# Designing a minibinder against an HTH LytTR-type domain

The target was an HTH LytTR-type domain-containing protein from Paenibacillus.

Target sequence: MLQVSSAAPSRNVYEEFNPKLDAYYFKIGDYGLISFHGRNYTIKKRMSSADKAKLLSDSSFYRLTSNFYVNLDKITHIENQALYFKDKISGDKCIPVSRRTQEQIRRLLIKMNHIAI

Starting binder: QLEALRRYIREQIRPALENGISFAELFRRYIRAFDELEAELRRAGASEEELDELNELENVAFIYLWWFEDEEEERRAGRGGRRRRRRAQ

The predicted pose of the binder on its target:
Amino acid sequence: MLQVSSAAPSRNVYEEFNPKLDAYYFKIGDYGLISFHGRNYTIKKRMSSADKAKLLSDSSFYRLTSNFYVNLDKITHIENQALYFKDKISGDKCIPVSRRTQEQIRRLLIKMNHIAI
Amino acid sequence: QLEALRRYIREQIRPALENGISFAELFRRYIRAFDELEAELRRAGASEEELDELNELENVAFIYLWWFEDEEEERRAGRGGRRRRRRAQ
Repeated sequence: MLQVSSAAPSRNVYEEFNPKLDAYYFKIGDYGLISFHGRNYTIKKRMSSADKAKLLSDSSFYRLTSNFYVNLDKITHIENQALYFKDKISGDKCIPVSRRTQEQIRRLLIKMNHIAI
Repeated sequence: QLEALRRYIREQIRPALENGISFAELFRRYIRAFDELEAELRRAGASEEELDELNELENVAFIYLWWFEDEEEERRAGRGGRRRRRRAQ
């Protein structure tokens, strides 16, 4: 895994990891360690300040909290203050949000020509 | 804000879980509590800034509870697996 840092062994990833294409959401930990959560795997990556800034400025990622970002391109629907991601067969792949944030994300998804919820 | 919120959640979440309250019920209680607080703030004439602050706090609380639930499940599963791995060492 060329994009996987040496601190994140590729136990379940056999292909090149791309956050915009692969991550449903990510968590920012201490000292630049970022946990990217995909369909059925997690990749941890230590990122330089410059790479982190580029990641956080990407319009695909919505800042839910200071250390938790969701991928707008992966949200399939929003229901009862929860964001659901592709492969909703697993009910554990949902993220709770405030009512106001739910409505804000709905507006963003409509503006981005994503399927209405 | 995060440190105070983490302490508050830890002081409320662990006792509730020890009393058998599920994470799903905790989420429902958080939703109700924040809805009631928003309603009270609006009746009191809260500014948009105050409502935005509440909204940010609500998301932090929801994500922290969700993250705490995820850590507990990973800890349970990891402790079982780590016991096996430690013994295999």

All structures and binding outcomes here were computed predictions, and none was checked by experiment.

## The binding face of helix 3

With E38R+E48M+E58Y+W66Y, the binder was predicted to bind far less readily than the starting design, which remained the incumbent, the best design so far. The binder's W66, on helix 3, had rested against target Y25, F68, I95 and P96 and hydrogen-bonded to the backbone of C94. Binder E48 had formed a salt bridge with target R100, E38 had grazed that arginine, and E58 had lain against target S98. The variant could not be placed reliably, so no single replacement could be blamed.

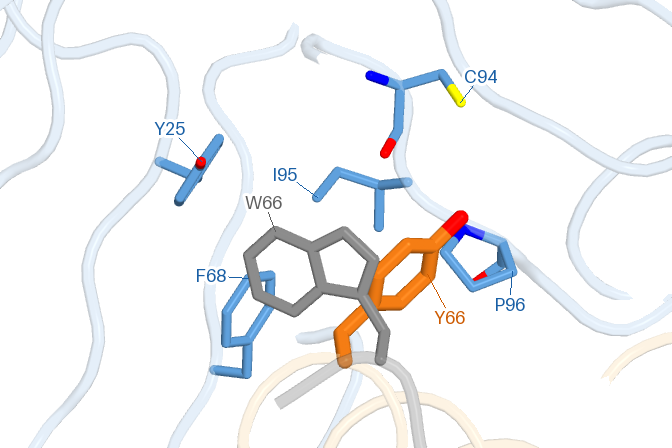
W66Y overlaid on the earlier pose, with the old side chain gray, the new one orange, and target Y25, F68, C94, I95 and P96 blue. These views use one predicted model apiece and draw its polar contacts as dashes; the text counts only contacts that most of the models share.

The D52W+N55E+E56Y+N59A variant was predicted to engage the target far less strongly than the incumbent did. Binder D52 had paired with target R100, N55 and N59 had hydrogen-bonded to target S98 and T101, and E56 had brushed target R63. No dependable pose emerged, but tryptophan cannot form a salt bridge and alanine's side chain cannot hydrogen-bond, so this polar network probably suffered.

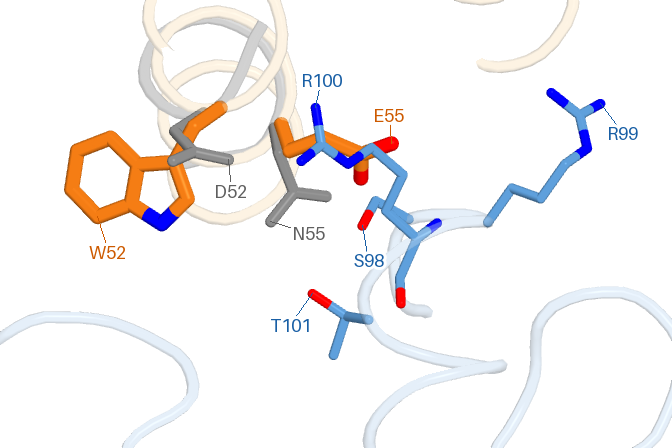
D52W+N55E overlaid on the earlier pose, beside target S98, R99, R100 and T101.

L51K+F62N+D70N made predicted binding much weaker. Binder F62 had covered target P96, V97 and S98, whereas the small, polar N62 reached only P96. Binder position 51 lost its backbone hydrogen bond to target R100, and the pose shifted. Binder N70 and E73 found target K93, and W67 met target H37 and F68, but these new contacts apparently did not compensate.

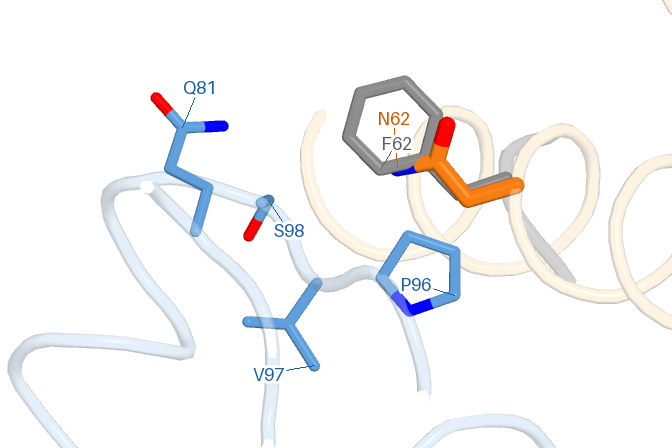
F62N beside target Q81, P96, V97 and S98.

The outcome of N55D+F62L+D70E+G81P was a predicted gain in binding, and this variant became the incumbent. Binder D55 kept the hydrogen bonds to target S98 and T101 while placing a negative charge beside R100, a plausible benefit that was never isolated. Binder L62 preserved nonpolar contact with target P96 and V97, E70 grazed target K93, and P81 made no lasting contact. Elsewhere, binder W67 reached target F68, and L51 lost its backbone hydrogen bond to target R100.

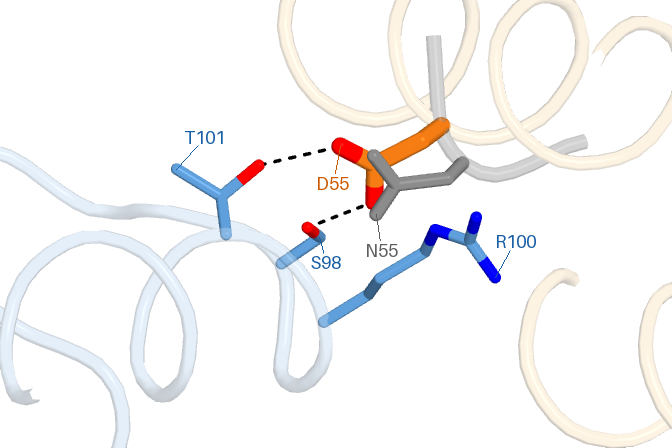
N55D beside target S98, R100 and T101.

## The C-terminal tail

Carrying R79K+R82T+A88L, the binder was predicted to bind about as before, so the incumbent stayed. These tail positions had no persistent target contact before or after replacement. A hydrogen bond appeared between binder R6 and target N67, without evident benefit.

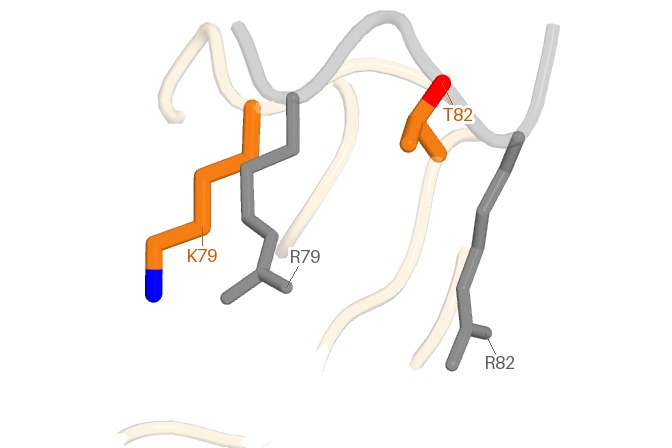
R82T+R79K, with the old binder overlaid on the new pose and no target residue near enough to draw.

The R79K+R85D+A88L variant engaged the target about as strongly as the incumbent in the prediction, and was not kept. Even with a charge reversal at binder position 85 little changed, probably because none of these residues held on to the target.

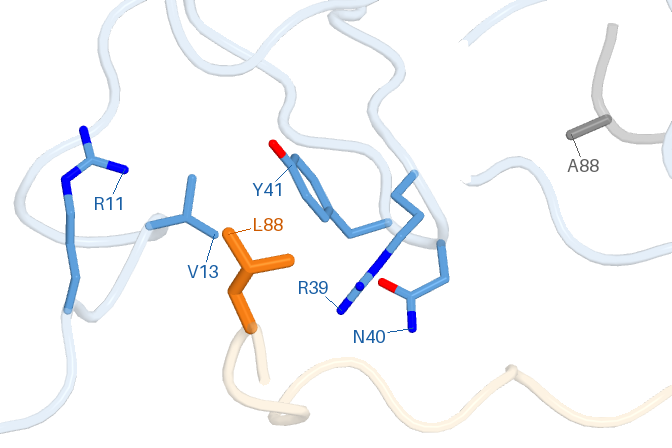
A88L, with the old binder overlaid on the new pose, near target R11, V13, R39, N40 and Y41.

## Around target R99, R100 and T101

R42E+D55W+V60N made modelled binding much weaker. Binder W55 still leaned on target R100 but lacked the aspartate's hydrogen bonds to S98 and T101. Binder N60 stayed against target T65, putting a polar amide where a nonpolar valine had been. Either change could have outweighed the removal of binder R42's like charge near target R100 and a new hydrogen bond from binder N59 to the target's L64 backbone.

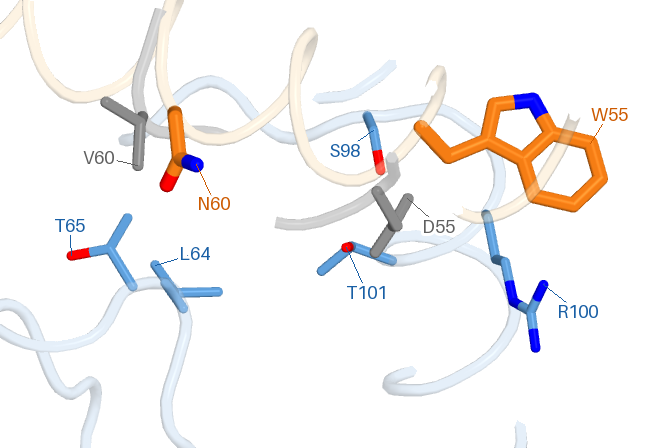
D55W+V60N beside target L64, T65, S98, R100 and T101.

The outcome of F27W+E48D+L51I+D55E was a large loss of predicted binding. Binder F27 had contacted target P96, while E48, D55 and, marginally, L51 had met target R100. Each replacement kept its chemical class, yet no trustworthy pose resulted. Geometry may have mattered: glutamate's extra methylene could have displaced the carboxylate from target S98 and T101, and the shorter D48 might have fallen short of target R100.

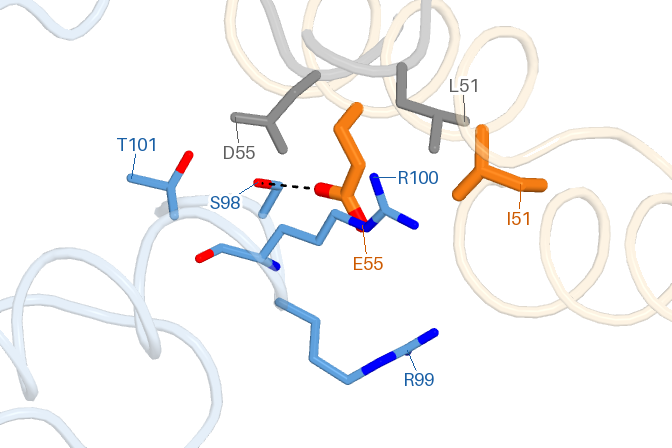
D55E+L51I beside target S98, R99, R100 and T101.

With L2E+E38D+R42A, the binder was expected to bind less readily. In the incumbent, binder E38 had formed a salt bridge with target R99, which the shorter D38 did not keep. Binder D35 also lost target R99, and F27 left target P96, suggesting that helix 2 had loosened. Binder A42 removed a like charge near target R100 and L51 settled against that arginine, apparently to little effect. Binder position 2 made no stable contact in either form.

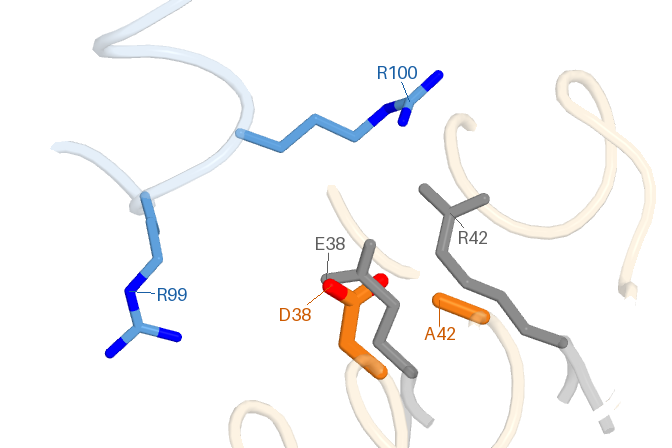
E38D+R42A beside target R99 and R100.

## The nonpolar patch and neighbouring target K27

The L2S+E48K+L62M+W66I variant was predicted to engage the target far less strongly than the incumbent did. E48K turned a salt-bridge partner of target R100 into a like charge. W66I removed the large ring lying among target Y25, F68, I95 and P96, while L62M altered the side chain next to target P96 and V97. Disturbing both regions was a likely cause, although the pose was too uncertain to show new contacts.

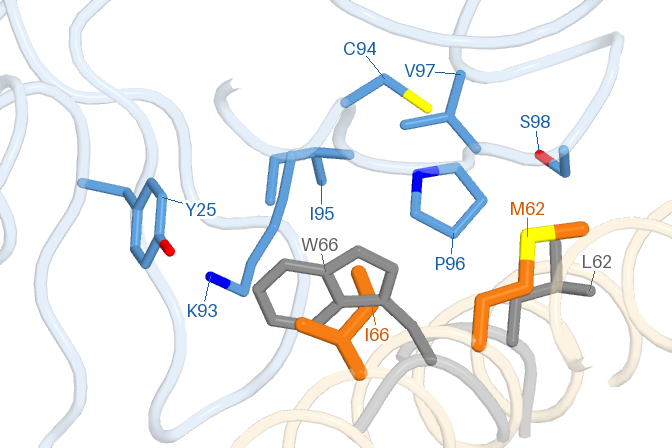
W66I+L62M beside target Y25 and the stretch from K93 to S98.

L2E+W67D+F68R made predicted binding stronger, and the variant became the incumbent. Binder W67 had rested on target K27 and F68, whereas D67 formed a salt bridge with that lysine. On helix 1, binder E2 hydrogen-bonded to target S66, and R6 to target N67. The binder's own position 68 had no regular contact as either residue. The new polar pairings plausibly helped, but L2E had also appeared in a losing variant and could not be credited alone.

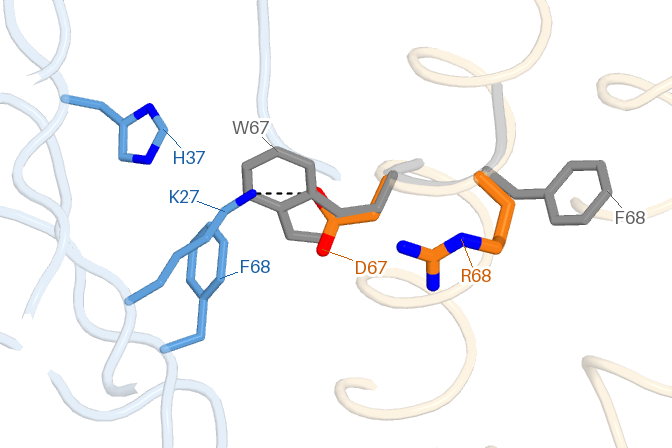
Binder W67D+F68R beside target K27, H37 and F68.

## The flanks at target Q81, R100 and R63 to N67

The outcome of I31Y+E58L+V60N was a large predicted loss of binding. Binder I31 had only skimmed target Q81, while Y31 lay against it and hydrogen-bonded to its backbone. However, binder position 58 lost target S98, N60 again set an amide against target T65, and helix 1 lost its bonds to target S66 and N67. These changes seemed to outweigh the gains, which also included contacts with target L64 and R100.

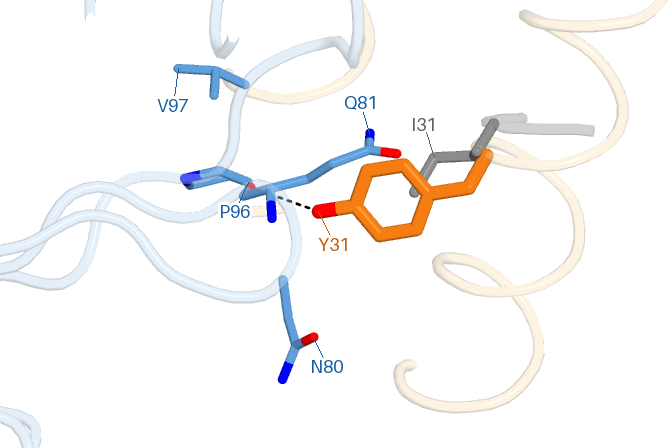
I31Y beside target N80, Q81, P96 and V97.

Given D52E+R79K+R85D, the binder was predicted to bind much as before, and the incumbent stood. Binder D52's salt bridge with target R100 dwindled to a glancing contact with E52, while the tail positions remained unengaged. That bridge seemed dispensable, perhaps because binder E48 and D55 still attended the same arginine.

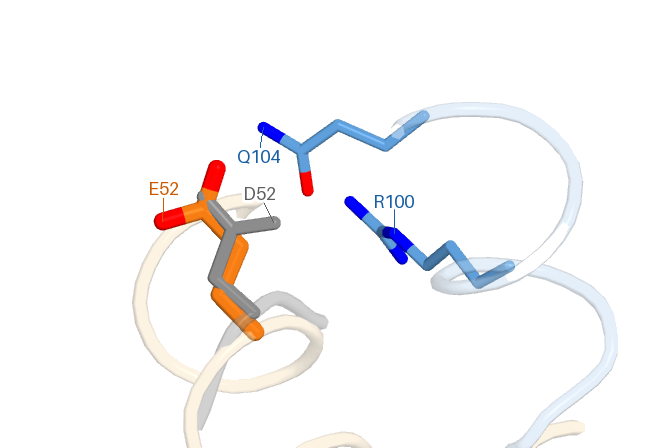
D52E beside target R100 and Q104.

The E2A+I31Y+E56D+L62F variant engaged the target less strongly than the incumbent in the model. Binder E56 had formed a salt bridge with target R63, touched T65 and hydrogen-bonded to the S66 backbone; the shorter D56 kept none of this. The helix 1 bonds to target S66 and N67 also vanished. Losing this flank probably cost more than was gained by binder Y31 at target Q81, F62 at target S98, and added packing around target L64 and T65.

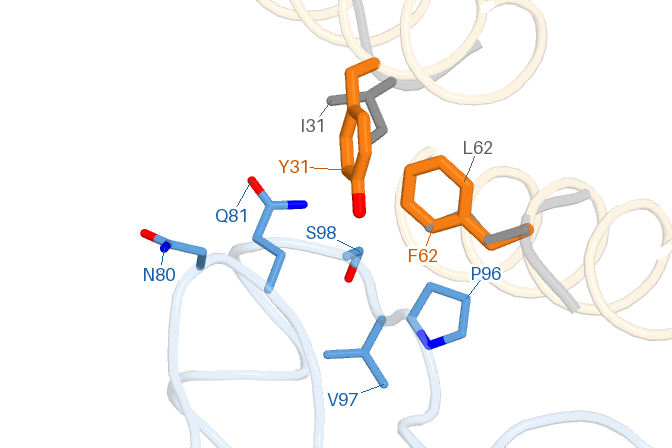
L62F+I31Y beside target N80, Q81, P96, V97 and S98.

I31K+E38D+D52E made no real difference to predicted binding and was not carried forward. Binder K31 lay against target Q81, and E52 again only brushed target R100. Binder E38 had no lasting contact in this incumbent, so shortening it sacrificed no salt bridge this time.

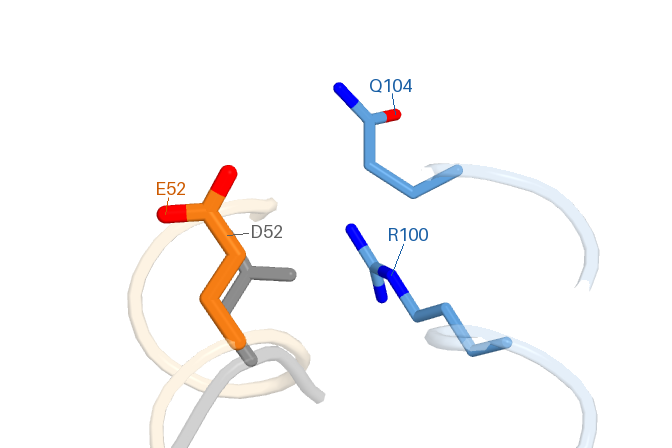
D52E with target R100 and Q104 alongside.

The outcome of R42E+E56D+E58M+V60Y was a loss of computed binding. Binder D56 again failed to hold target R63, T65 and S66, the bulky Y60 scarcely met target T65, and the helix 1 hydrogen bonds disappeared. Binder M58 preserved contact with target S98, and E42 removed the like charge near target R100, so the disrupted flank was the likelier explanation.

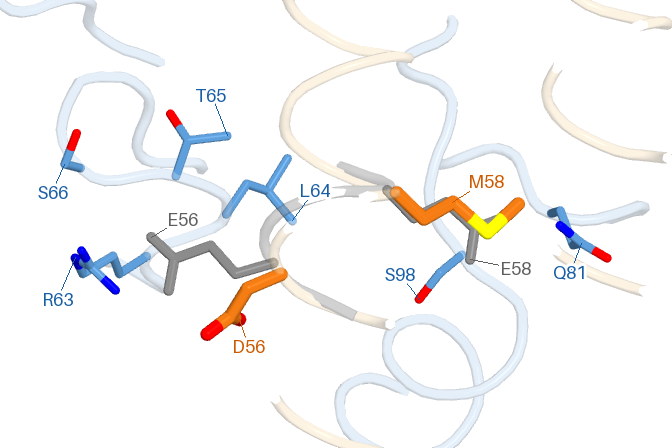
E56D+E58M beside target R63, L64, T65, S66, Q81 and S98.

## The centre, from target C94 to T101

With E36R+N59D+W66L, the binder was predicted to bind about as readily as before, and the incumbent was retained. Binder L66 kept target F68, I95 and P96, though it lost Y25 and the C94 hydrogen bond, so tryptophan was not essential here. Binder D59 hydrogen-bonded to target S98 and T101, and R36 had no fixed partner. New contacts, including a salt bridge from binder E38 to target R99, may have offset the hydrogen bonds lost from helix 1 and between binder D55 and target S98.

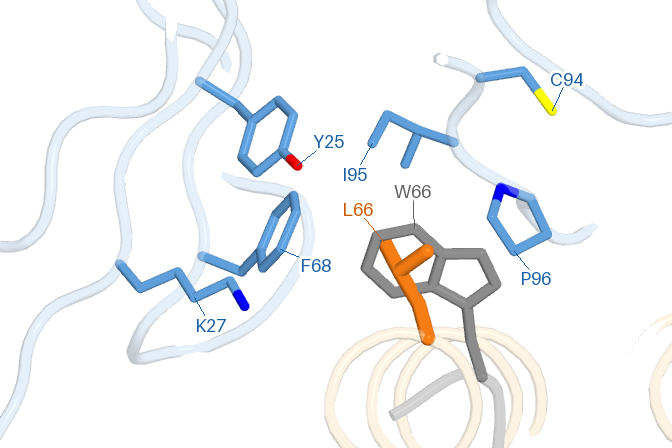
W66L beside target Y25, K27, F68, C94, I95 and P96.

## The interface as a whole

The best design combined N55D+F62L+D70E+G81P with L2E+W67D+F68R. Its interface was modelled with confidence, and its predicted binding was far better than the starting design's.

Final binder: QEEALRRYIREQIRPALENGISFAELFRRYIRAFDELEAELRRAGASEEELDELDELENVALIYLWDREEEEEERRAGRGPRRRRRRAQ

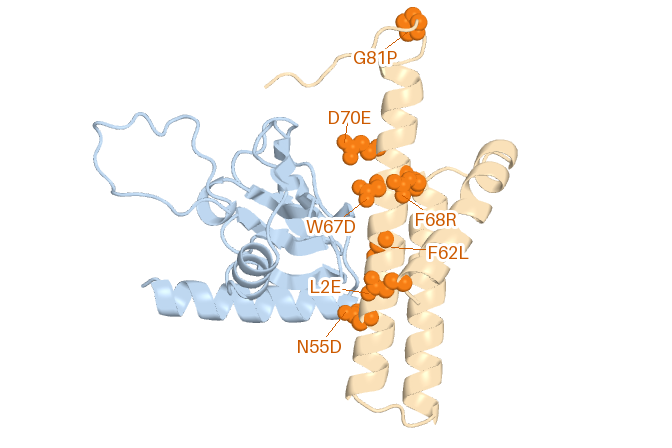
The final complex, with the target pale blue, the binder pale orange and side chains that differ from the start as orange spheres.

Replacements always came in groups, so preferences at single positions remained inferences. The predictions favored a binder whose helix 3 carried the interface, with nonpolar L62, I63 and W66 over the target patch around F68, I95, P96 and V97, supported by binder F27. At binder position 66, leucine was tolerated, whereas tyrosine and isoleucine appeared only in much weaker variants.

Beside that patch, the predictions favored short hydrogen-bonding side chains, aspartate or asparagine, at binder positions 55 and 59, facing target S98 and T101. They also favored acids opposite the target's basic residues: binder D35 at target R99, E48 and D55 at target R100, D67 at target K27, and E56, with glutamate's full reach, at target R63. A small nonpolar binder V60 suited target T65, and binder E2 and R6 added hydrogen bonds at target S66 and N67.

The binder changes to avoid, judging by predicted losses, were longer or bulkier residues at 55, shortening E56, asparagine or tyrosine at 60, asparagine at 62, and stripping the acid from 48 or the polar group from 59. Reworking only the tail, or adding contact at target Q81, brought no predicted gain in the combinations tried.